The target was a TIGR01244 family protein from Alphaproteobacteria.

Target sequence: MRRDWKELDQQVTVAGQIRPEDVGQLAAAGFRVVMCNRPDGEEPGQPDWNEIAEACKHNGIAARYLPQADRSPTDYAVSGFVGAMRETEGKVFAYCRSGARSEALWNAAKARMAAGG

Starting minibinder sequence: SRRMIRAIIEILSRIVATLDGIRMKMKYALGMKDEGGSDEDDEEYARKYEADLSGEERERAKRIYEESKREAERLERILAVLYEML

Co-folded model of the target and the binder:
């Protein structure tokens, strides 16, 4: 579980798929936003986003659904990532299947914030 | 208000997630491949959901696939605007 969590900086961590029961641990670790970058239904046994979102609600974590089909960030998801960074001083946890799409998305969001937008 | 915008974002996001799930079920029922995941995962999922569809059932599945995809994309464009308002 935590072996696939990759801290990209002090605020942003990316990872592969999590389960609803992992969310309490994320809350205890200081995460205030959980962001799903993986479309529902990608593979058998994948938890539905709504299950993760409900677990987030019960743990006081903001839940965001910003799916990416691949590592090419969409404008919608970049805007949502930037929005999530603006909503909290706490940590942001973004996941997809392996974390790769989430990392690409974070790099795009970071570049946009650096450019003033 | 920002609180109202966030509530709308949550509602629309849940709808998009549901539409994604429907689209993926149709994708596999039709024997379509590759929108993410590994080849192994796609093959397993395809075997589970690949259906013996009649011509009419196949056309209906294609229609549902395209409609759910189009609706999710439309909602995502709305979501992008809402995020910019935060």
């Amino acid at each position: 579980m935590r072996r696939d969590w990759k801290e990209l900086d002090q605020q942003v961590t990316v990872a592969g798929q999590i389960r609803p029961e992992d969310v309490g641990q994320l809350a205890a670790a200081g995460f205030r936003v959980v962001m799903c970058n993986r479309p529902d239904g990608e593979e058998p046994g994948q938890p539905d986003w709504n299950e993760i979102a409900e677990a987030c609600k019960h743990n006081g974590i903001a839940a965001r659904y910003l799916p990416q089909a691949d590592r090419s960030p969409t404008d919608y998801a970049v805007s949502g990532f930037v929005g999530a960074m603006r909503e909290t001083e706490g940590k942001v946890f973004a996941y997809c299947r392996s974390g790769a799409r989430s990392e690409a998305l974070w790099n795009a969001a970071k570049a946009r914030m650096a450019a003033g937008g | 208000s920002r609180r109202m915008i966030r509530a709308i974002i949550e509602i629309l996001s849940r709808i998009v997630a549901t539409l994604d799930g429907i689209r993926m079920k149709m994708k596999y029922a039709l024997g379509m491949k590759d929108e993410g995941g590994s080849d192994e995962d796609d093959e397993e999922y395809a075997r589970k959901y690949e259906a013996d569809l009649s011509g009419e059932e196949r056309e209906r599945a294609k229609r549902i696939y395209e409609e759910s995809k189009r609706e999710a994309e439309r909602l995502e464009r709305i979501l992008a605007v809402l995020y910019e308002m935060l």

All structures and binding outcomes described here are computational predictions, and none has been measured.

## Candidate 1: Asp20Glu

Asp20Glu, in the binder's first helix, was computed to be strongly unfavorable relative to the starting design, which served as the first template. Asp20 had rested against target Pro39 and hydrogen-bonded to target Tyr65, whereas the mutant could not be placed reliably on the target. Glutamate keeps the charge but adds a methylene, which may have carried the carboxylate beyond its partner.

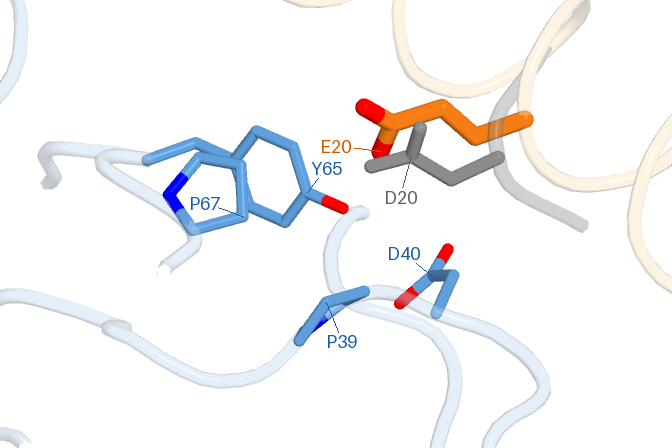
Asp20Glu is overlaid on the template's pose, with the old side chain gray, the new one orange, and target Pro39, Asp40, Tyr65 and Pro67 blue. Each close-up shows one of several predicted models, with close polar atoms joined by dashes; only those that persist from model to model count as bonds in the text.

## Candidate 2: Asp20Asn

Asp20Asn was also computed to be strongly unfavorable, and the template was kept. Again no dependable binding pose emerged. Asparagine is about the size of aspartate but is neutral and replaces an acceptor oxygen with a donor group, so matching size alone seemed insufficient to preserve the arrangement at target Tyr65.

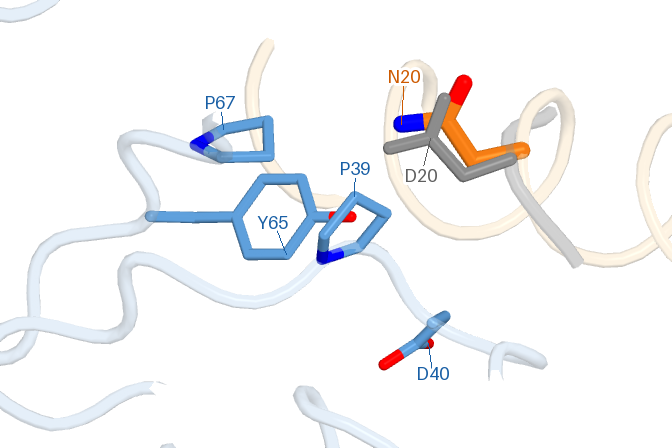
Asp20Asn is overlaid on the template's pose beside target Pro39, Asp40, Tyr65 and Pro67.

## Candidate 3: Tyr83Met

In the binder's third helix, Tyr83Met was computed to be unfavorable and was dropped. The tyrosine had lain across target Leu66, Tyr76, Ser79 and Gly80, while methionine reached only Leu66 and Tyr76. A broad ring probably covered the surface left open by the small serine and glycine better than a thin, flexible chain could.

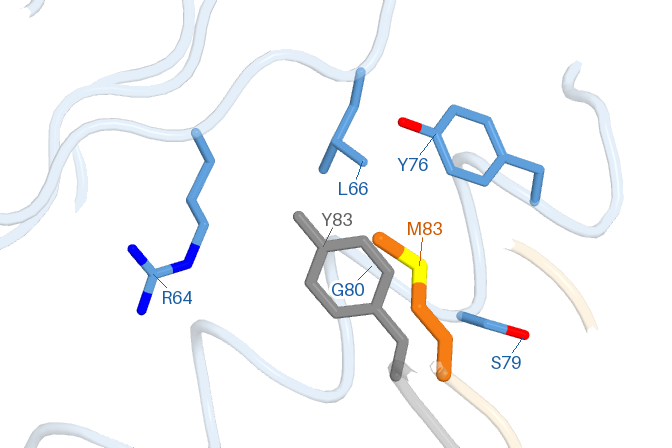
Tyr83Met is shown with target Leu66, Tyr76, Ser79 and Gly80.

## Candidate 4: Glu76Lys

The third-helix charge reversal Glu76Lys was computed to be favorable, and this candidate became the template. Both side chains leaned against the target's Tyr76, as either can through its methylene groups. Elsewhere, binder Arg14 gained a hydrogen bond to target Asn50. That bond may have contributed, but the local contact did not explain the preference for lysine.

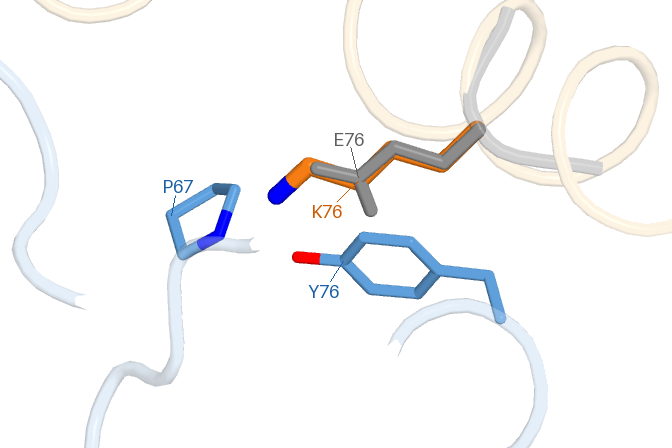
Binder mutation Glu76Lys is shown with target Pro67 and Tyr76.

## Candidate 5: Asp20Leu

On the Lys76 template, Asp20Leu was computed to be strongly unfavorable and was not kept. Aspartate had both touched and hydrogen-bonded to target Tyr65, and the mutant had no credible pose. Leucine is branched like aspartate, but its side chain cannot form hydrogen bonds, and apparently nothing in this candidate compensated.

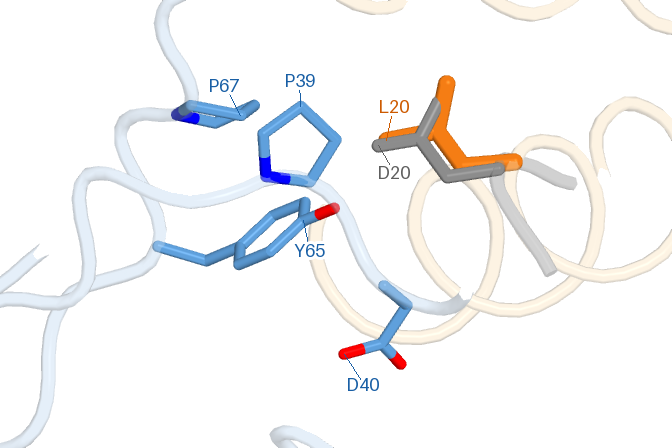
Asp20Leu is overlaid on the template's pose near target Pro39, Asp40, Tyr65 and Pro67.

## Candidate 6: Ala17Gly/Asp42Glu/Tyr83Glu

Together, Ala17Gly/Asp42Glu/Tyr83Glu were computed to be strongly unfavorable, leaving the template unchanged. In the first helix, Ala17 had nestled against target Trp49 and Tyr65, whereas glycine only grazed target Pro39, Asp40, Tyr65 and Pro67. In the second helix, Asp42 had lacked a consistent partner, and glutamate just reached target Arg97. Glu83 retained the tyrosine's contact with target Ser79 but lost Leu66 and Gly80.

The binder also shifted, taking its Ser13 and Arg14 off target Trp49 and breaking the salt bridge from Arg14 to target Glu54. Reduced nonpolar contact was a plausible cause, but no single mutation could be blamed.

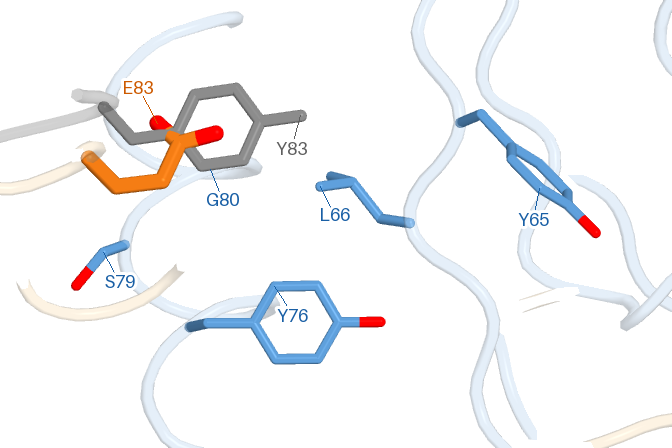
Tyr83Glu is shown with target Tyr65, Leu66, Tyr76, Ser79 and Gly80.

## Candidate 7: Asp20Glu

Repeated with Lys76 present, Asp20Glu was again computed to be strongly unfavorable and was discarded. Where aspartate had bonded to target Tyr65, the longer acid left the binder's placement uncertain. The agreement between two templates suggested that negative charge was not enough at this position.

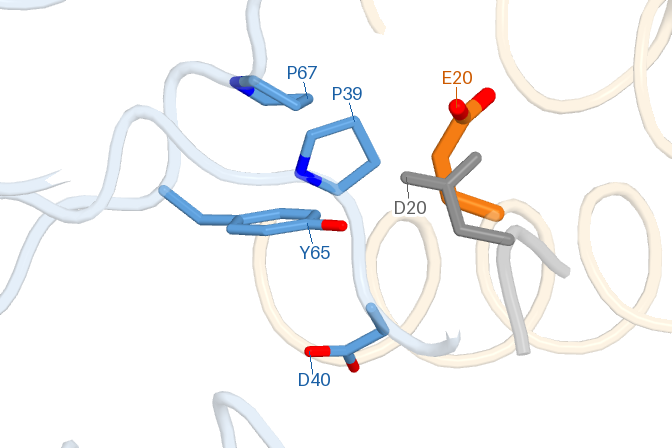
Asp20Glu is shown among target Pro39, Asp40, Tyr65 and Pro67.

## Candidate 8: Asp20Arg

A strongly unfavorable outcome was computed for Asp20Arg, so the template stood. No trustworthy pose replaced the one in which Asp20 bonded to target Tyr65. Arginine is long, positive and a hydrogen-bond donor, which probably made it a poor substitute for a short acceptor.

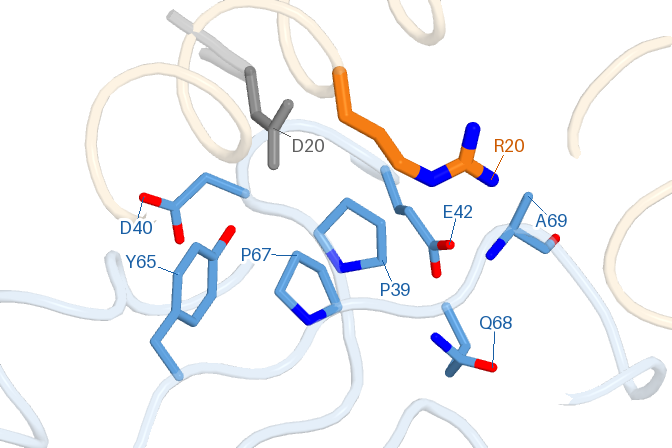
Asp20Arg is shown with target residues including Pro39, Asp40, Glu42 and Tyr65.

## Candidate 9: Asp41Asn

Asp41Asn, in the loop before the binder's second helix, was computed to be favorable and joined Lys76 in the template. Aspartate had formed a salt bridge with target Arg97, which the neutral asparagine merely brushed. These contacts did not account for the gain, but they showed that a modelled salt bridge could be dispensable.

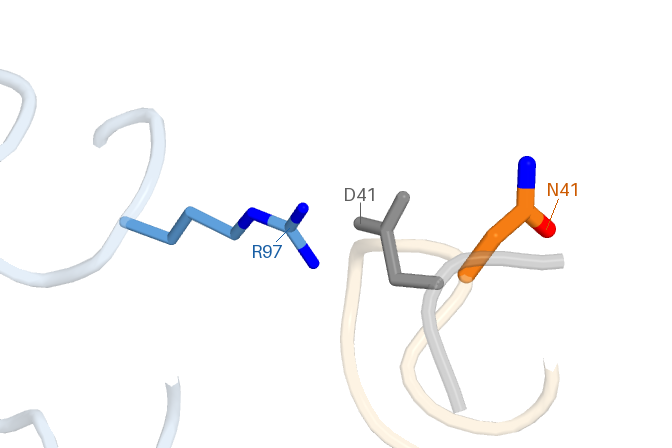
Asp41Asn is shown beside target Arg97, with the previous binder overlaid on the new pose.

## Candidate 10: Asp20Leu

With Asn41 in place, Asp20Leu was computed to be strongly unfavorable and was set aside. This time the binder took up a shifted pose. Leucine kept the contact with target Pro39, but exchanged the packing and hydrogen bond at Tyr65 for contacts with target Pro67 and Ala69.

Binder Ala17 now met target Pro39 and Pro67, and binder Arg14 gained packing against target Tyr65 while losing it at Asn50. Binder Ser13 left target Trp49, and the salt bridge from binder Glu10 to target Lys57 broke. Leucine had found nonpolar neighbors, but the rearrangement seemingly cost more than they offered.

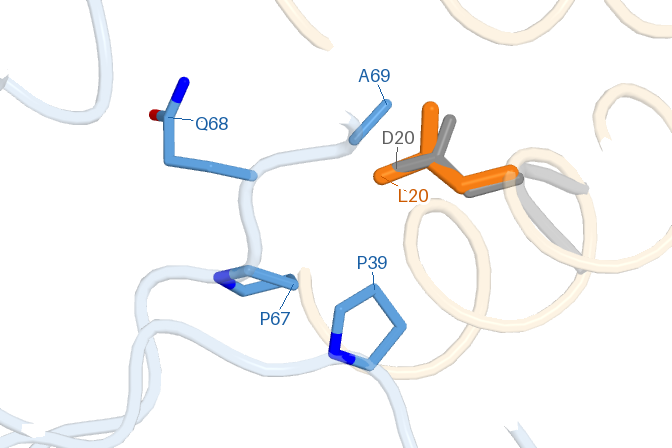
Asp20Leu is shown with target Pro39, Pro67, Gln68 and Ala69, with the template overlaid on the new pose.

## Candidate 11: Asp34Leu

The loop mutation Asp34Leu was computed to be roughly neutral and was not adopted. Neither residue made lasting contact with the target, which probably explained why exchanging a charge for a hydrophobic group mattered so little.

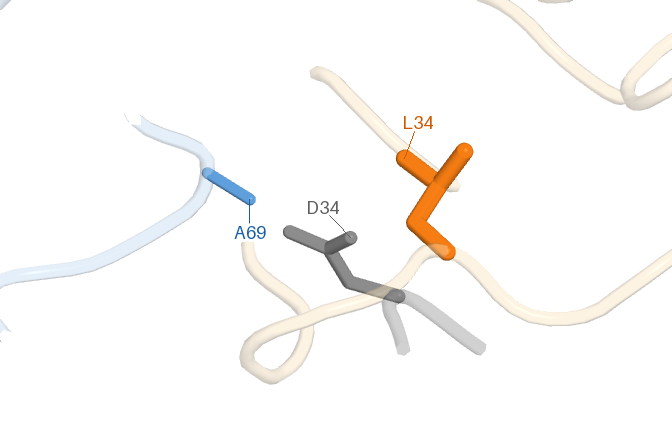
Asp34Leu is shown with target Ala69.

## Candidate 12: Lys76Glu

The reversion Lys76Glu was computed to be unfavorable, and the template retained lysine. Contact with the target's Tyr76 persisted, and binder Asn41 settled against target Arg97. The result agreed with candidate 4, although the contacts again offered no clear reason.

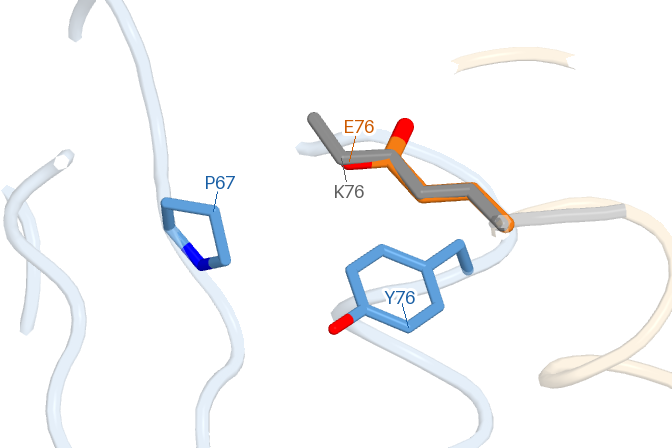
Binder mutation Lys76Glu is shown with target Pro67 and Tyr76.

## Candidate 13: Asp20Trp

For Asp20Trp, the computed effect was strongly unfavorable, and the mutation was rejected. The indole lay against target Pro39 and Pro67 without reproducing aspartate's packing or hydrogen bond at Tyr65. Target Lys57 lost its salt bridge with binder Glu10, along with its potentially repulsive approach to binder Arg14. A large ring apparently did not repay the lost polar interactions.

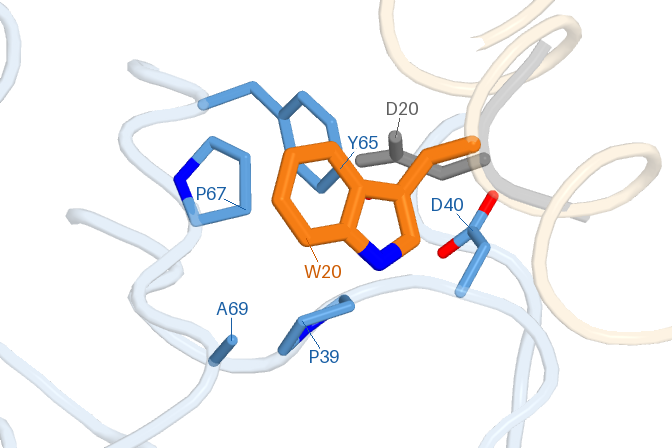
Asp20Trp is shown among target Pro39, Tyr65, Pro67 and Ala69.

## Candidate 14: Arg14Glu/Arg23His/Asp39Lys

Arg14Glu/Arg23His/Asp39Lys was computed to be unfavorable and went no further. In the first helix, Arg14 had contacted target Trp49, hydrogen-bonded to Asn50 and paired with Glu54, despite lying near the positive Lys57. Glutamate kept only a packing contact with Asn50. His23 lost the arginine's faint contact with target Pro39, and binder Leu86 parted from target Glu87.

In the binder's loop, Asp39 had hydrogen-bonded to target Ser98 and formed a salt bridge with target Arg101, whereas lysine found no stable partner. Both charge reversals thus removed a complementary pairing, although their individual costs could not be separated.

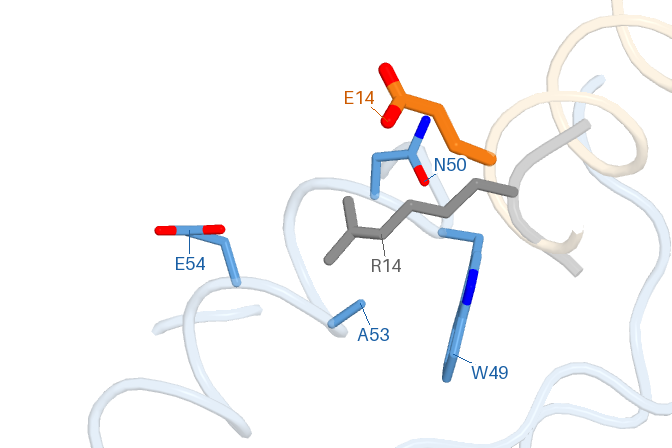
Arg14Glu is shown with target Trp49, Asn50, Ala53 and Glu54.

## Candidate 15: Ala17Gly/Asp20Leu/Lys76Glu

Ala17Gly/Asp20Leu/Lys76Glu was computed to be strongly favorable and became the template. The binder moved into a different pose. Ala17's packing against target Trp49 and Tyr65 gave way to light glycine contacts with target Pro39, Asp40, Tyr65 and Pro67. Leu20 gave up aspartate's bond to Tyr65 and sat against target Pro39, Gln68 and Ala69, while binder residue 76 stayed on the target's Tyr76.

Binder Arg14 moved from target Trp49 to Tyr65, binder Lys25 reached target Gly41, and binder Tyr28 gained a hydrogen bond to target Arg97. As in candidate 10, binder Glu10 and Ser13 lost their respective partners, Lys57 and Trp49.

On the same template, Asp20Leu and Lys76Glu had each been unfavorable alone, so the mutations appeared to depend on one another. In candidate 10, leucine had been accompanied by Ala17 lying against the two target prolines. Removing that methyl group may have let the helix settle where leucine fitted well. Ala17Gly was never tested alone, however, and the gain belonged to the combination.

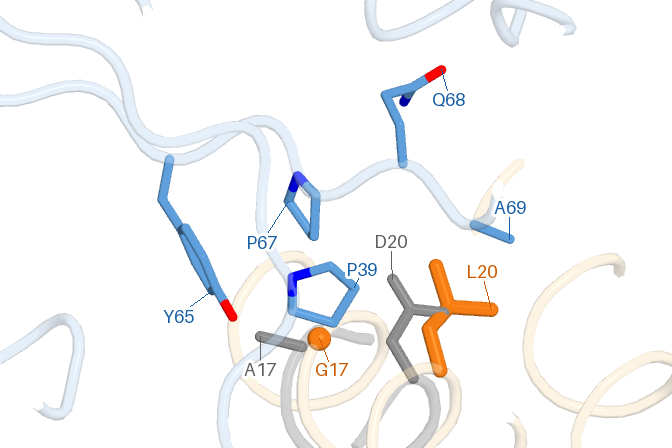
Asp20Leu and Ala17Gly are shown with target Pro39, Tyr65, Pro67, Gln68 and Ala69, with the previous binder overlaid on the new pose.

## Candidate 16: Met24Gln

Little change was computed for Met24Gln in the first helix, and the template kept methionine. Both side chains rested against target Glu42, although binder Tyr45 lost its hydrogen bond to target Glu43 in the mutant. Their similar reach may have mattered more than their different polarity.

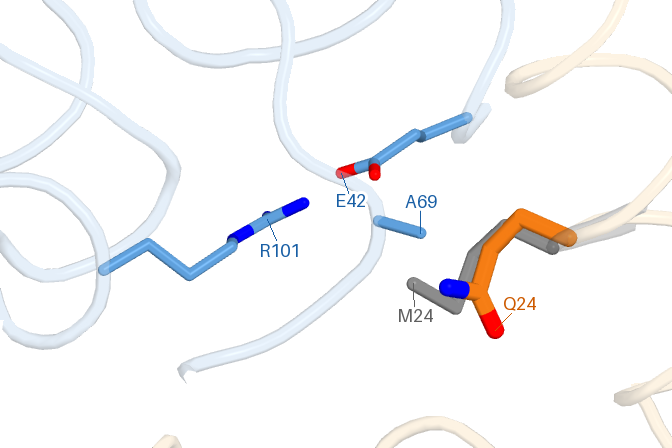
Met24Gln is shown with target Glu42, Ala69 and Arg101.

## Candidate 17: Gly17Trp

Gly17Trp was computed to be strongly unfavorable and was not retained. Where glycine had only skimmed the surface, tryptophan pressed against target Tyr65 and Pro67, and binder Met24 gained contact with target Ala69. However, binder Arg14 lost its hydrogen bond to target Asn50, and binder Arg6 left both its salt-bridge partner, target Glu87, and the like-charged target Arg64. The bulky ring may have levered that end of the helix away.

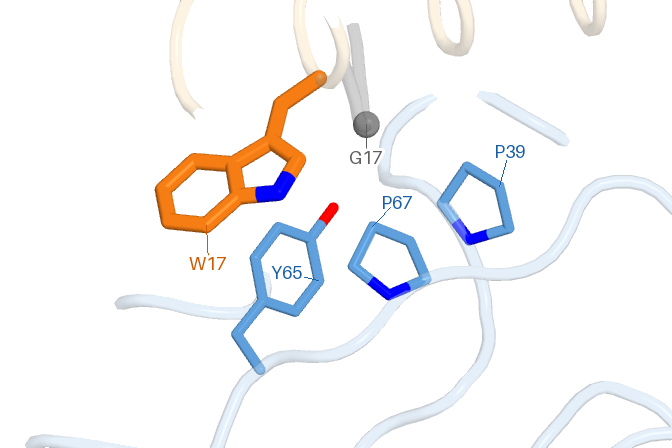
Gly17Trp is shown with target Pro39, Tyr65 and Pro67.

## What the predictions favored

Candidate 15 was the best design overall, with predicted binding far better than that of the start. It carried Ala17Gly/Asp20Leu/Asp41Asn, and position 76 had returned to its original glutamate.

Final sequence: SRRMIRAIIEILSRIVGTLLGIRMKMKYALGMKDEGGSDENDEEYARKYEADLSGEERERAKRIYEESKREAERLERILAVLYEML

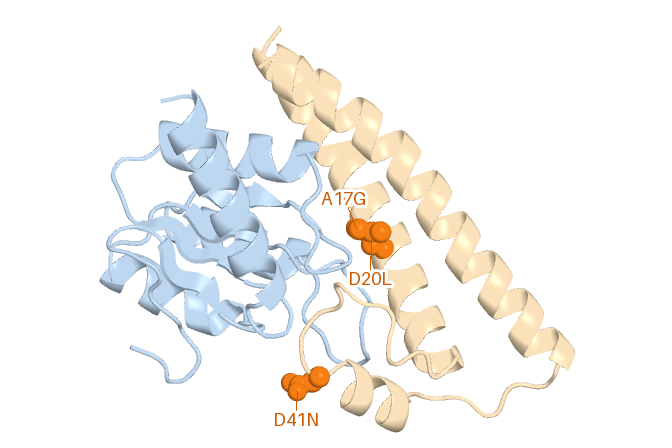
The final complex is shown with the target pale blue, the binder pale orange, and the side chains changed by Ala17Gly/Asp20Leu/Asp41Asn as orange spheres.

Along the binder's first helix, the predictions favored a minimal residue at 17 together with a medium-sized hydrophobic one at 20, namely glycine and leucine, facing the target surface around Pro39 and Tyr65 to Ala69. With alanine at 17, aspartate was far better than every replacement tried at 20, so the two positions were best considered as a pair. On the third helix, tyrosine was preferred to methionine at 83, where it covered target Leu66, Tyr76, Ser79 and Gly80. Lysine at binder position 76 beat glutamate in both direct comparisons, but was not tested alongside the Gly17 and Leu20 pair.

The favored design also had an extensive polar interface, although most of its contacts were not tested individually. Binder Arg6 and Arg14 engaged target Glu87 and Asn50, binder Asp39 and Asp42 paired with target Arg101 and Arg97, and binder Tyr45 and Tyr49 hydrogen-bonded to target Glu43. Target Arg71 and Arg97 also bonded to the backbone of the binder's loop. Neutral asparagine was preferred to aspartate at binder position 41, while the mutations at 34 and 24 made little difference. The predictions argued against tryptophan at 17 or 20, against losing the ring at 83, and, less conclusively, against reversing the charges at 14 and 39.